Our target is a DUF2249 domain-containing protein from an Ignavibacteriota bacterium, possibly just one domain of it. The site we are looking at spans a helical face rich in aromatic residues, the neighbouring strands and a bit of loop.

The target sequence: MAINKITFDHRLNQGDYEAEKIFNTYKKINEGDEIALLTKSDPKKLYYKLFSKTRGSFHWVPLKEGPNEWKVIIEKSLTI

The starting binder, an antibody Fv: VH: EVQLVESGGGLVQPGGSLRLSCAASGFTISRYRMTWVRQAPGKGLEWVSVIFVSGSTNYADSVKGRFTISRHNSKNTLFLQMNSLRAEDTAVYYCARLIYGRGMDVWGQGTTVTVSS VL: DIQMTQSPSSLSASVGDRVTITCRASQSIDIFLNWYQQKPGKAPKLLIFAASYLHTGAPSRFSGSGSGTDFTLTISSLQPEDFATYYCQQDESPPPWTFGQGTKLEIK

This is the structural model for those sequences.
Amino acid sequence: MAINKITFDHRLNQGDYEAEKIFNTYKKINEGDEIALLTKSDPKKLYYKLFSKTRGSFHWVPLKEGPNEWKVIIEKSLTI
Amino acid sequence: EVQLVESGGGLVQPGGSLRLSCAASGFTISRYRMTWVRQAPGKGLEWVSVIFVSGSTNYADSVKGRFTISRHNSKNTLFLQMNSLRAEDTAVYYCARLIYGRGMDVWGQGTTVTVSS
Amino acid sequence: DIQMTQSPSSLSASVGDRVTITCRASQSIDIFLNWYQQKPGKAPKLLIFAASYLHTGAPSRFSGSGSGTDFTLTISSLQPEDFATYYCQQDESPPPWTFGQGTKLEIK
Repeated sequence: MAINKITFDHRLNQGDYEAEKIFNTYKKINEGDEIALLTKSDPKKLYYKLFSKTRGSFHWVPLKEGPNEWKVIIEKSLTI
Repeated sequence: EVQLVESGGGLVQPGGSLRLSCAASGFTISRYRMTWVRQAPGKGLEWVSVIFVSGSTNYADSVKGRFTISRHNSKNTLFLQMNSLRAEDTAVYYCARLIYGRGMDVWGQGTTVTVSS
Repeated sequence: DIQMTQSPSSLSASVGDRVTITCRASQSIDIFLNWYQQKPGKAPKLLIFAASYLHTGAPSRFSGSGSGTDFTLTISSLQPEDFATYYCQQDESPPPWTFGQGTKLEIK
């Protein structure tokens, strides 16, 4: 069983339109698939925008947590 | 069932050491931030330490240099090594799972540490 | 460090009352505030995260509001089981993550 992984590299720009792109991708992926998110700063605002759109149906795994680089895996999951 | 169970508390003299354990079941601790929070008798909650998913750690100033948080992933167990204990370290110690952006959603029952001569 | 100040430190109320507890941060924490309930002899339980999101399994009579520095926990109709101490806690990065001093709610 293959796990799809799609990467969003936001180290160059961040904004509300990027949250929408991540959400649209999230809708298209299968349960167990992953989105990788790369940012220069703590992506908390993006997290809550995604949370509000998905009602928290994802698992957020922060593999790097700053200070100058964040890497987060967003897994599509119905369980915590 | 998601569960955390602390152990290793007890009575110890000032300057002594204790190692607390927190056994997790129903989830994999290495995929979450794991924390220790303490509560002195009749007092409020105080965050003590965190181990991040990456394995990096952070500590409250009151315990920095004396306490070490760690985990053993194959045992699914969190630890707090407490050295150079002081009377003010007397507290109930809780372990908790910290969900990014969602707070501490699972807590253990606590284990009591008493530092007294 | 970000200091969290709760008000009041304690209060008494009757079953059915609407209860409001406030929490103030010493600097802006955006919406990164959680509320916990702790009953005597028990571990805390998460009620509210991100200022206003009700944690799964928490009773719907609990609600939260606020952003920046001023936050409120509201119990719309107090029940006997709501006798507890309530803590706010900021989780703005990076740590330390600080708690308010607590608000003890007593049922008349």

HC and LC mark the binder's heavy and light chains, each numbered sequentially. Every structure and every effect on binding here is computed, and none is measured.

On the target, the helix presents Lys44, Tyr47, Tyr48, Phe51 and Ser52, just after Asp42 and Pro43 in the loop. The strands contribute His59 through Glu65, and Glu75. We take one mutant at a time, each built on the best design so far and compared with it.

## Mutant 1

With HC Tyr32→Leu and HC Tyr100→Ser, predicted affinity is far lower than at the start. HC Tyr32 only grazes target His59. HC Tyr100, in CDR-H3, hydrogen bonds to target Asp42 and the Lys44 backbone, and packs against Lys44, Tyr47, Trp60 and Trp70. The mutant has no reliable pose. Losing that well-connected ring is the likelier cause, but the substitutions come together.

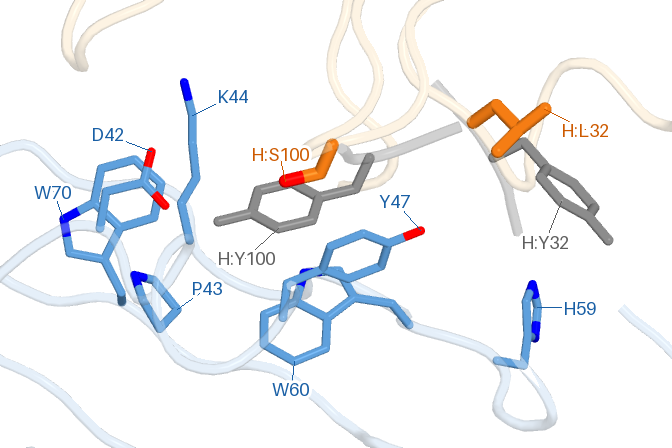
HC Tyr100→Ser and HC Tyr32→Leu near target Asp42, Tyr47, His59 and Trp60, with old side chains gray, new ones orange and target residues blue. Dashes in these pictures mark polar contacts in a single prediction; only those that persist from model to model count as bonds in the text.

## Mutant 2

Consider HC Arg102→Gln. Predicted affinity rises. The arginine lies against target Tyr47 and Phe51, whereas glutamine hydrogen bonds to Tyr47. A shorter, neutral amide may suit this aromatic edge better, even though LC Ser93 loses its hydrogen bond to target Asp42. We carry this substitution forward.

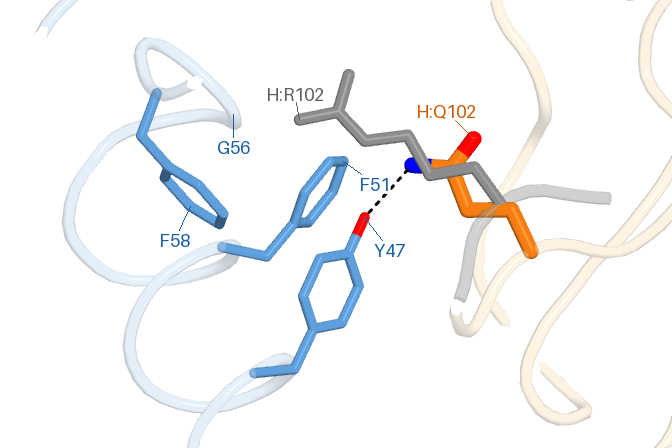
HC Arg102→Gln beside target Tyr47 and Phe51.

## Mutant 3

The HC Tyr32→His mutant's modelled grip is about the same as before. The tyrosine now rests on target His59, and histidine makes no lasting contact, so that packing apparently contributes little. We keep the tyrosine.

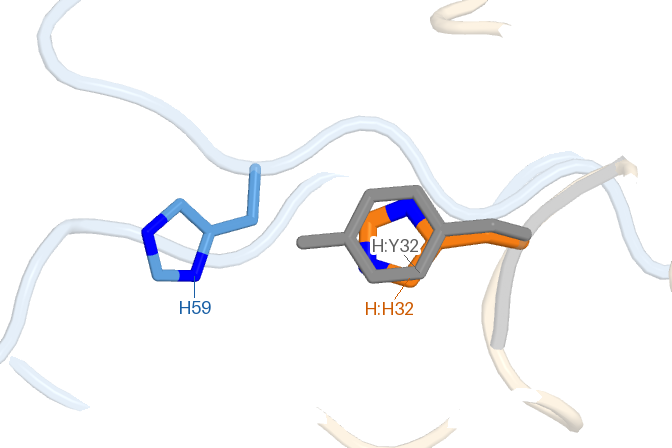
HC Tyr32→His near target His59.

## Mutant 4

Next comes LC Phe49→Leu, and predicted affinity falls steeply. This framework phenylalanine packs against target Tyr48 and Phe51, and with leucine the complex cannot be placed with confidence. A branched aliphatic side chain seems a poor stand-in for a flat ring here.

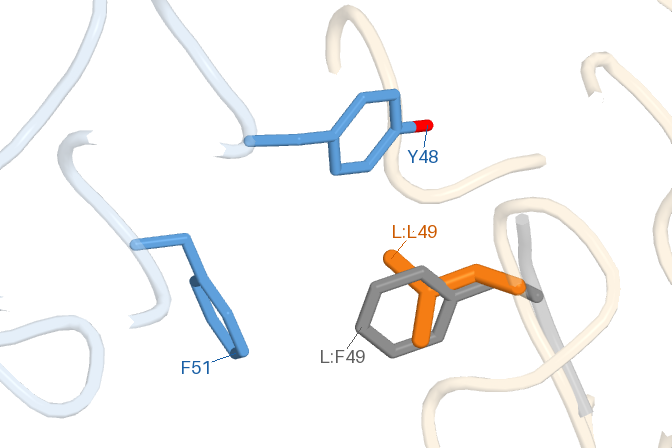
LC Phe49→Leu with target Tyr48 and Phe51.

## Mutant 5

After HC Arg31→Leu and HC Tyr100→Ile, the binder is expected to hold on far more loosely than the best design so far. Leucine cannot form the arginine's salt bridge with target Glu75, and isoleucine has neither the tyrosine's ring nor its hydroxyl. No dependable pose emerges, and either loss could be responsible.

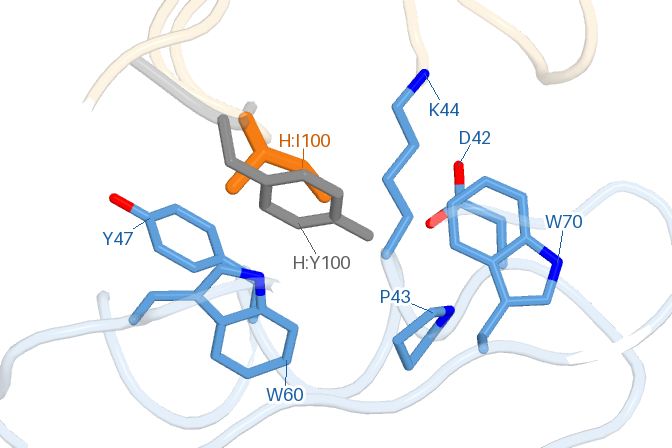
HC Tyr100→Ile among target Asp42, Lys44, Tyr47 and Trp60.

## Mutant 6

Carrying HC Ser54→Arg, the binder is predicted to bind less readily. Serine just brushes target Leu63, while arginine packs against it, and LC Ser93 regains its bond to target Asp42. But HC Val53 comes away from target Pro62, so the long side chain may be displacing its neighbour in CDR-H2.

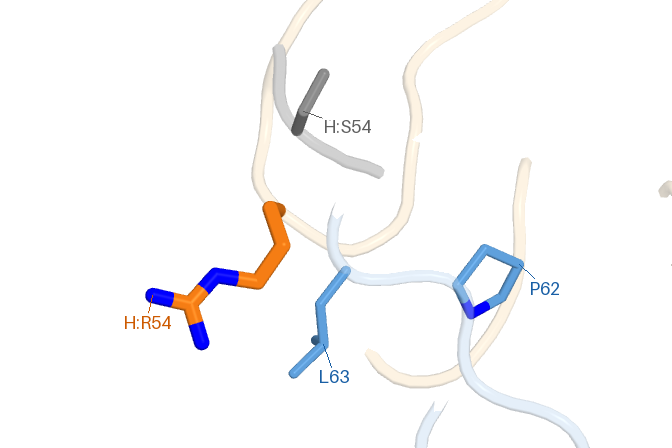
HC Ser54→Arg by target Pro62 and Leu63.

## Mutant 7

For HC Tyr100→Asn, computed affinity is far below that of the best design so far, with no trustworthy pose. This time the tyrosine is changed alone. Asparagine can hydrogen bond, but presumably it is too short to reach target Asp42 while also covering Lys44, Tyr47 and Trp60.

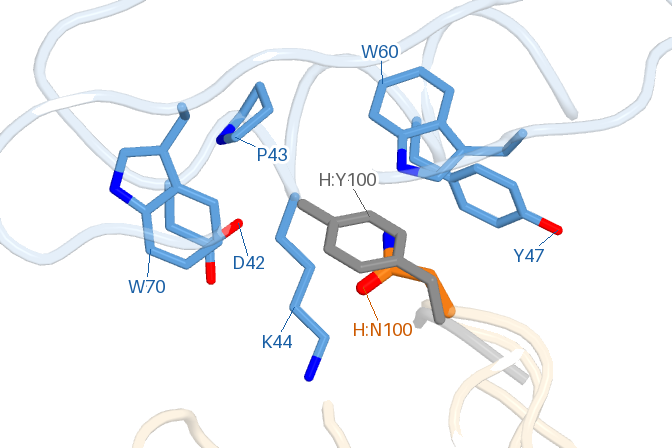
HC Tyr100→Asn with target Asp42, Lys44, Tyr47 and Trp60.

## Mutant 8

Consider HC Arg33→Asn with HC Gly101→His. Predicted affinity is greatly lowered, and the pose is uncertain. The arginine's salt bridge to target Glu65 is removed. The glycine's backbone hydrogen bonds to target Tyr48, a close approach that a bulky histidine could obstruct. We cannot separate these effects.

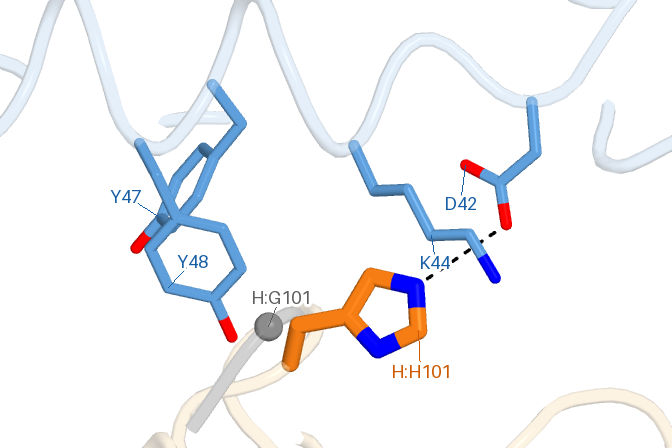
HC Gly101→His near target Tyr47 and Tyr48.

## Mutant 9

With HC Arg31→Tyr and LC Ser93→Asn, the modelled grip is looser. The salt bridge to target Glu75 disappears, and the tyrosine finds no stable partner. Where serine skims target Asp42, Lys44 and Trp70, asparagine packs on Trp70, and the HC Val53 backbone gains a hydrogen bond to target Glu65. Those gains may not repay the lost charge pair.

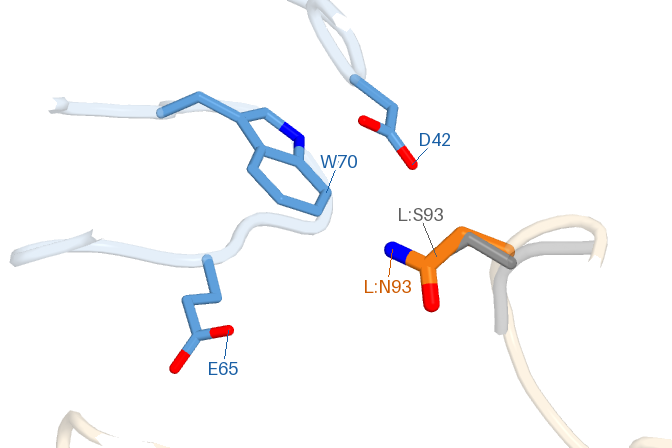
LC Ser93→Asn with target Asp42, Glu65 and Trp70.

## Mutant 10

Here the binder takes HC Tyr100→Ile and LC Ser93→His, and its predicted affinity drops sharply. The serine's contacts are marginal, the tyrosine's extensive, and again there is no credible pose. That fits a need for the tyrosine, though it tells us little about the histidine.

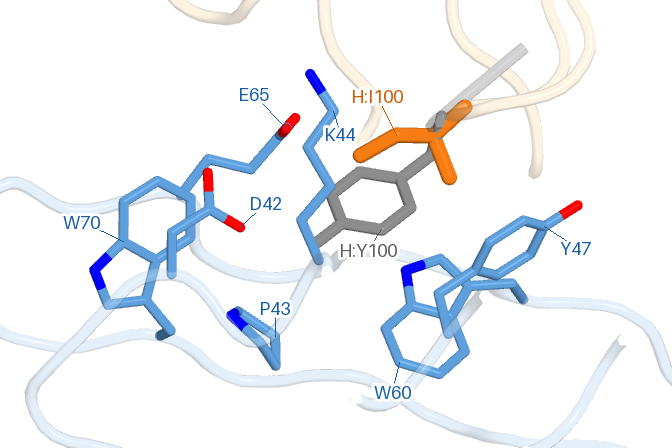
HC Tyr100→Ile amid target Asp42, Tyr47, Trp60 and Trp70.

## Mutant 11

After HC Ser54→Asp and LC Ser93→Glu, the binder is predicted to hold on more loosely. Both serines make only glancing contacts. The new glutamate forms a salt bridge with target Lys44 but also presses against Asp42, and the new aspartate sits near target Glu65. Repulsion between acids is a plausible cost, though we cannot pin it on either substitution.

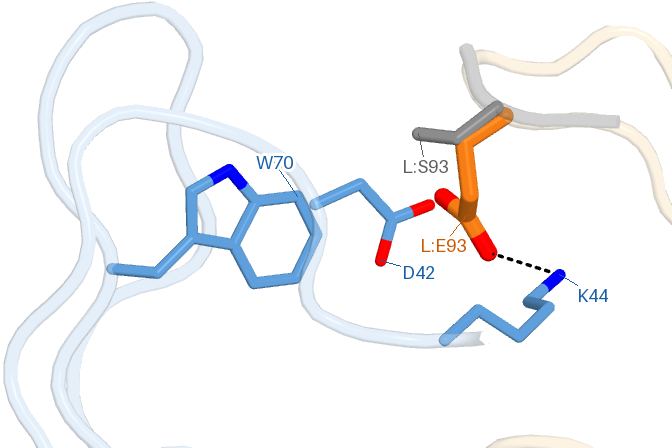
LC Ser93→Glu with target Asp42, Lys44 and Trp70.

## Mutant 12

Given HC Tyr100→Asp, the binder is expected to bind far less readily. Aspartate touches and hydrogen bonds to target Trp60, but gives up the tyrosine's contacts with Lys44 and Tyr47 and brings a negative charge close to Asp42. New packing by HC Arg31 and HC Gln102 apparently cannot compensate.

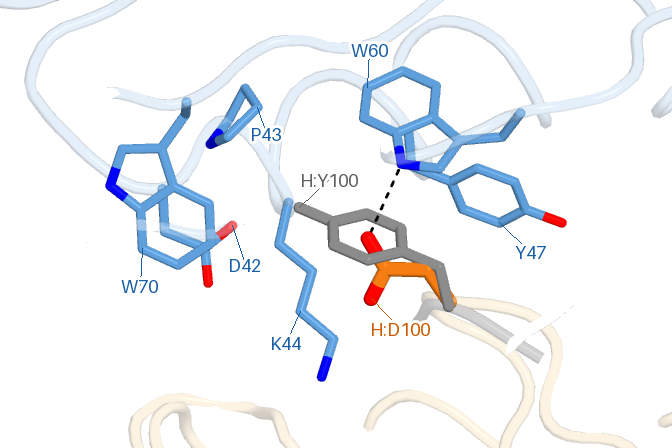
HC Tyr100→Asp near target Asp42, Tyr47 and Trp60.

## Mutant 13

For LC Phe32→Gln, computed affinity is higher than that of the best design so far. Phenylalanine packs on target Lys44 and Tyr48, whereas glutamine hydrogen bonds to Tyr48. The surroundings shift too: the salt bridge to target Lys44 passes from LC Asp91 to LC Glu92, and HC Arg31 and HC Tyr32 engage target His59. An amide may better match this spot's polar groups. We keep it alongside HC Gln102.

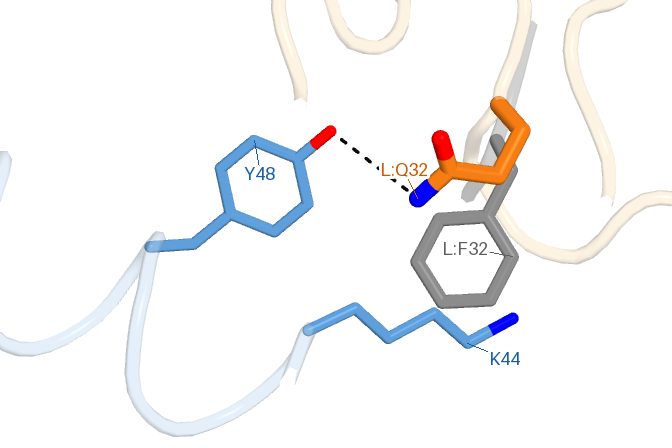
LC Phe32→Gln beside target Lys44 and Tyr48.

## Mutant 14

Consider HC Gln102→Tyr. Predicted affinity is lowered. The ring packs on target Phe51, but the hydrogen bond to Tyr47 goes, as do those from HC Gly101 and LC Gln32 to target Tyr48. Extra bulk here seems to disturb the surrounding polar network.

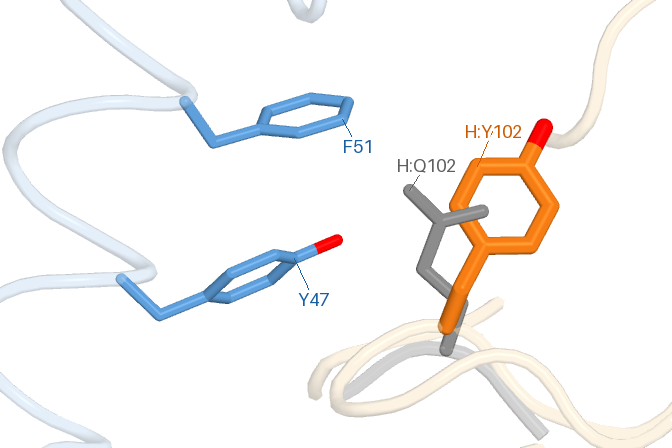
HC Gln102→Tyr with target Tyr47 and Phe51.

## Mutant 15

With HC Ser54→Asp and HC Leu98→Asn, the modelled grip is tighter. The aspartate, like the serine, only brushes target Leu63, and now Lys64 too. Position 98 has no persistent target contact either way. Elsewhere, HC Tyr100 adds packing on target Pro62 and LC Gln32 bonds to target Lys44, although that lysine loses its salt bridge with LC Glu92 and lies near the like-charged HC Arg33.

The substituted residues' own contacts don't explain the gain, and the aspartate also appeared in the less favorable mutant 11. We carry both forward without crediting either.

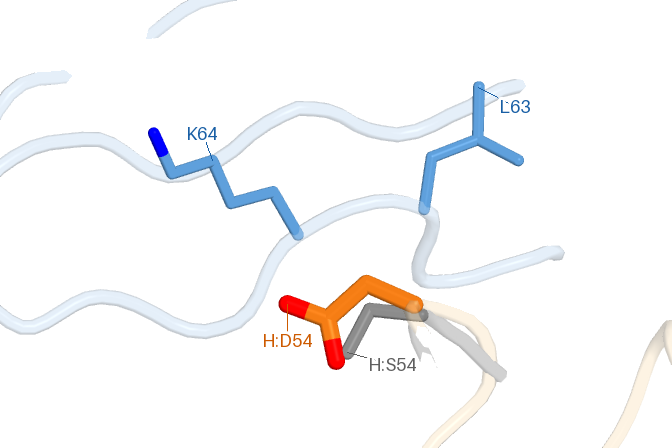
HC Ser54→Asp near target Leu63 and Lys64.

## Mutant 16

Now the binder takes HC Ile99→Glu and LC Phe49→Tyr, and predicted affinity falls. Position 99 grazes target Tyr47 before and after, while the tyrosine keeps only a slight touch on target Phe51, where phenylalanine packed. The added hydroxyl may spoil that fit, though the new charge could also matter.

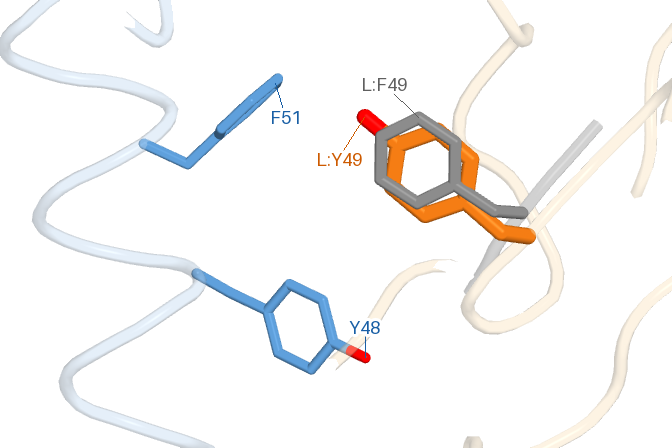
LC Phe49→Tyr with target Tyr48 and Phe51.

## Putting it together

The best design overall is mutant 15, with HC Ser54→Asp, HC Leu98→Asn, HC Arg102→Gln and LC Phe32→Gln. It is predicted to bind far better than the start, and its modelled interface is moderately confident.

Its sequence: VH: EVQLVESGGGLVQPGGSLRLSCAASGFTISRYRMTWVRQAPGKGLEWVSVIFVDGSTNYADSVKGRFTISRHNSKNTLFLQMNSLRAEDTAVYYCARNIYGQGMDVWGQGTTVTVSS VL: DIQMTQSPSSLSASVGDRVTITCRASQSIDIQLNWYQQKPGKAPKLLIFAASYLHTGAPSRFSGSGSGTDFTLTISSLQPEDFATYYCQQDESPPPWTFGQGTKLEIK

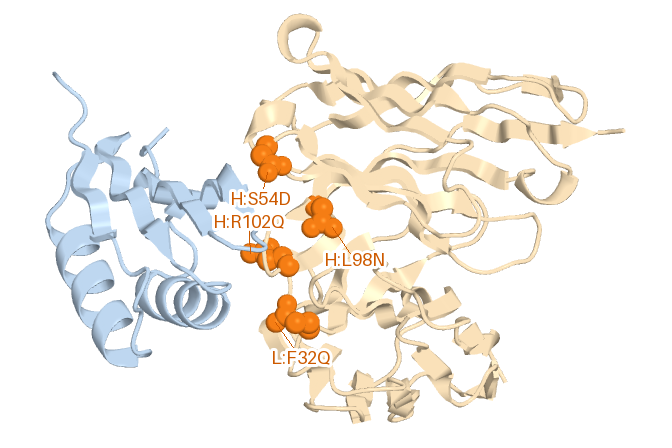
The final complex, with the target pale blue, the binder pale orange and side chains that differ from the start as orange spheres.

So what does this target want? Above all, the predictions favor tyrosine at HC 100, with a ring to fill the space among target Lys44, Tyr47 and Trp60 and a hydroxyl to reach Asp42. They favor phenylalanine at LC 49 against target Phe51, and glutamines at HC 102 and LC 32 to hydrogen bond with target Tyr47 and Tyr48.

More tentatively, since these were never changed alone, they favor arginines at HC 31 and HC 33 opposite target Glu75 and Glu65, glycine at HC 101, and the pair of HC Asp54 and HC Asn98.

They argue against shrinking the rings at HC 100 or LC 49, against bulky replacements at HC 102 or HC 54, and against placing an acid beside target Asp42.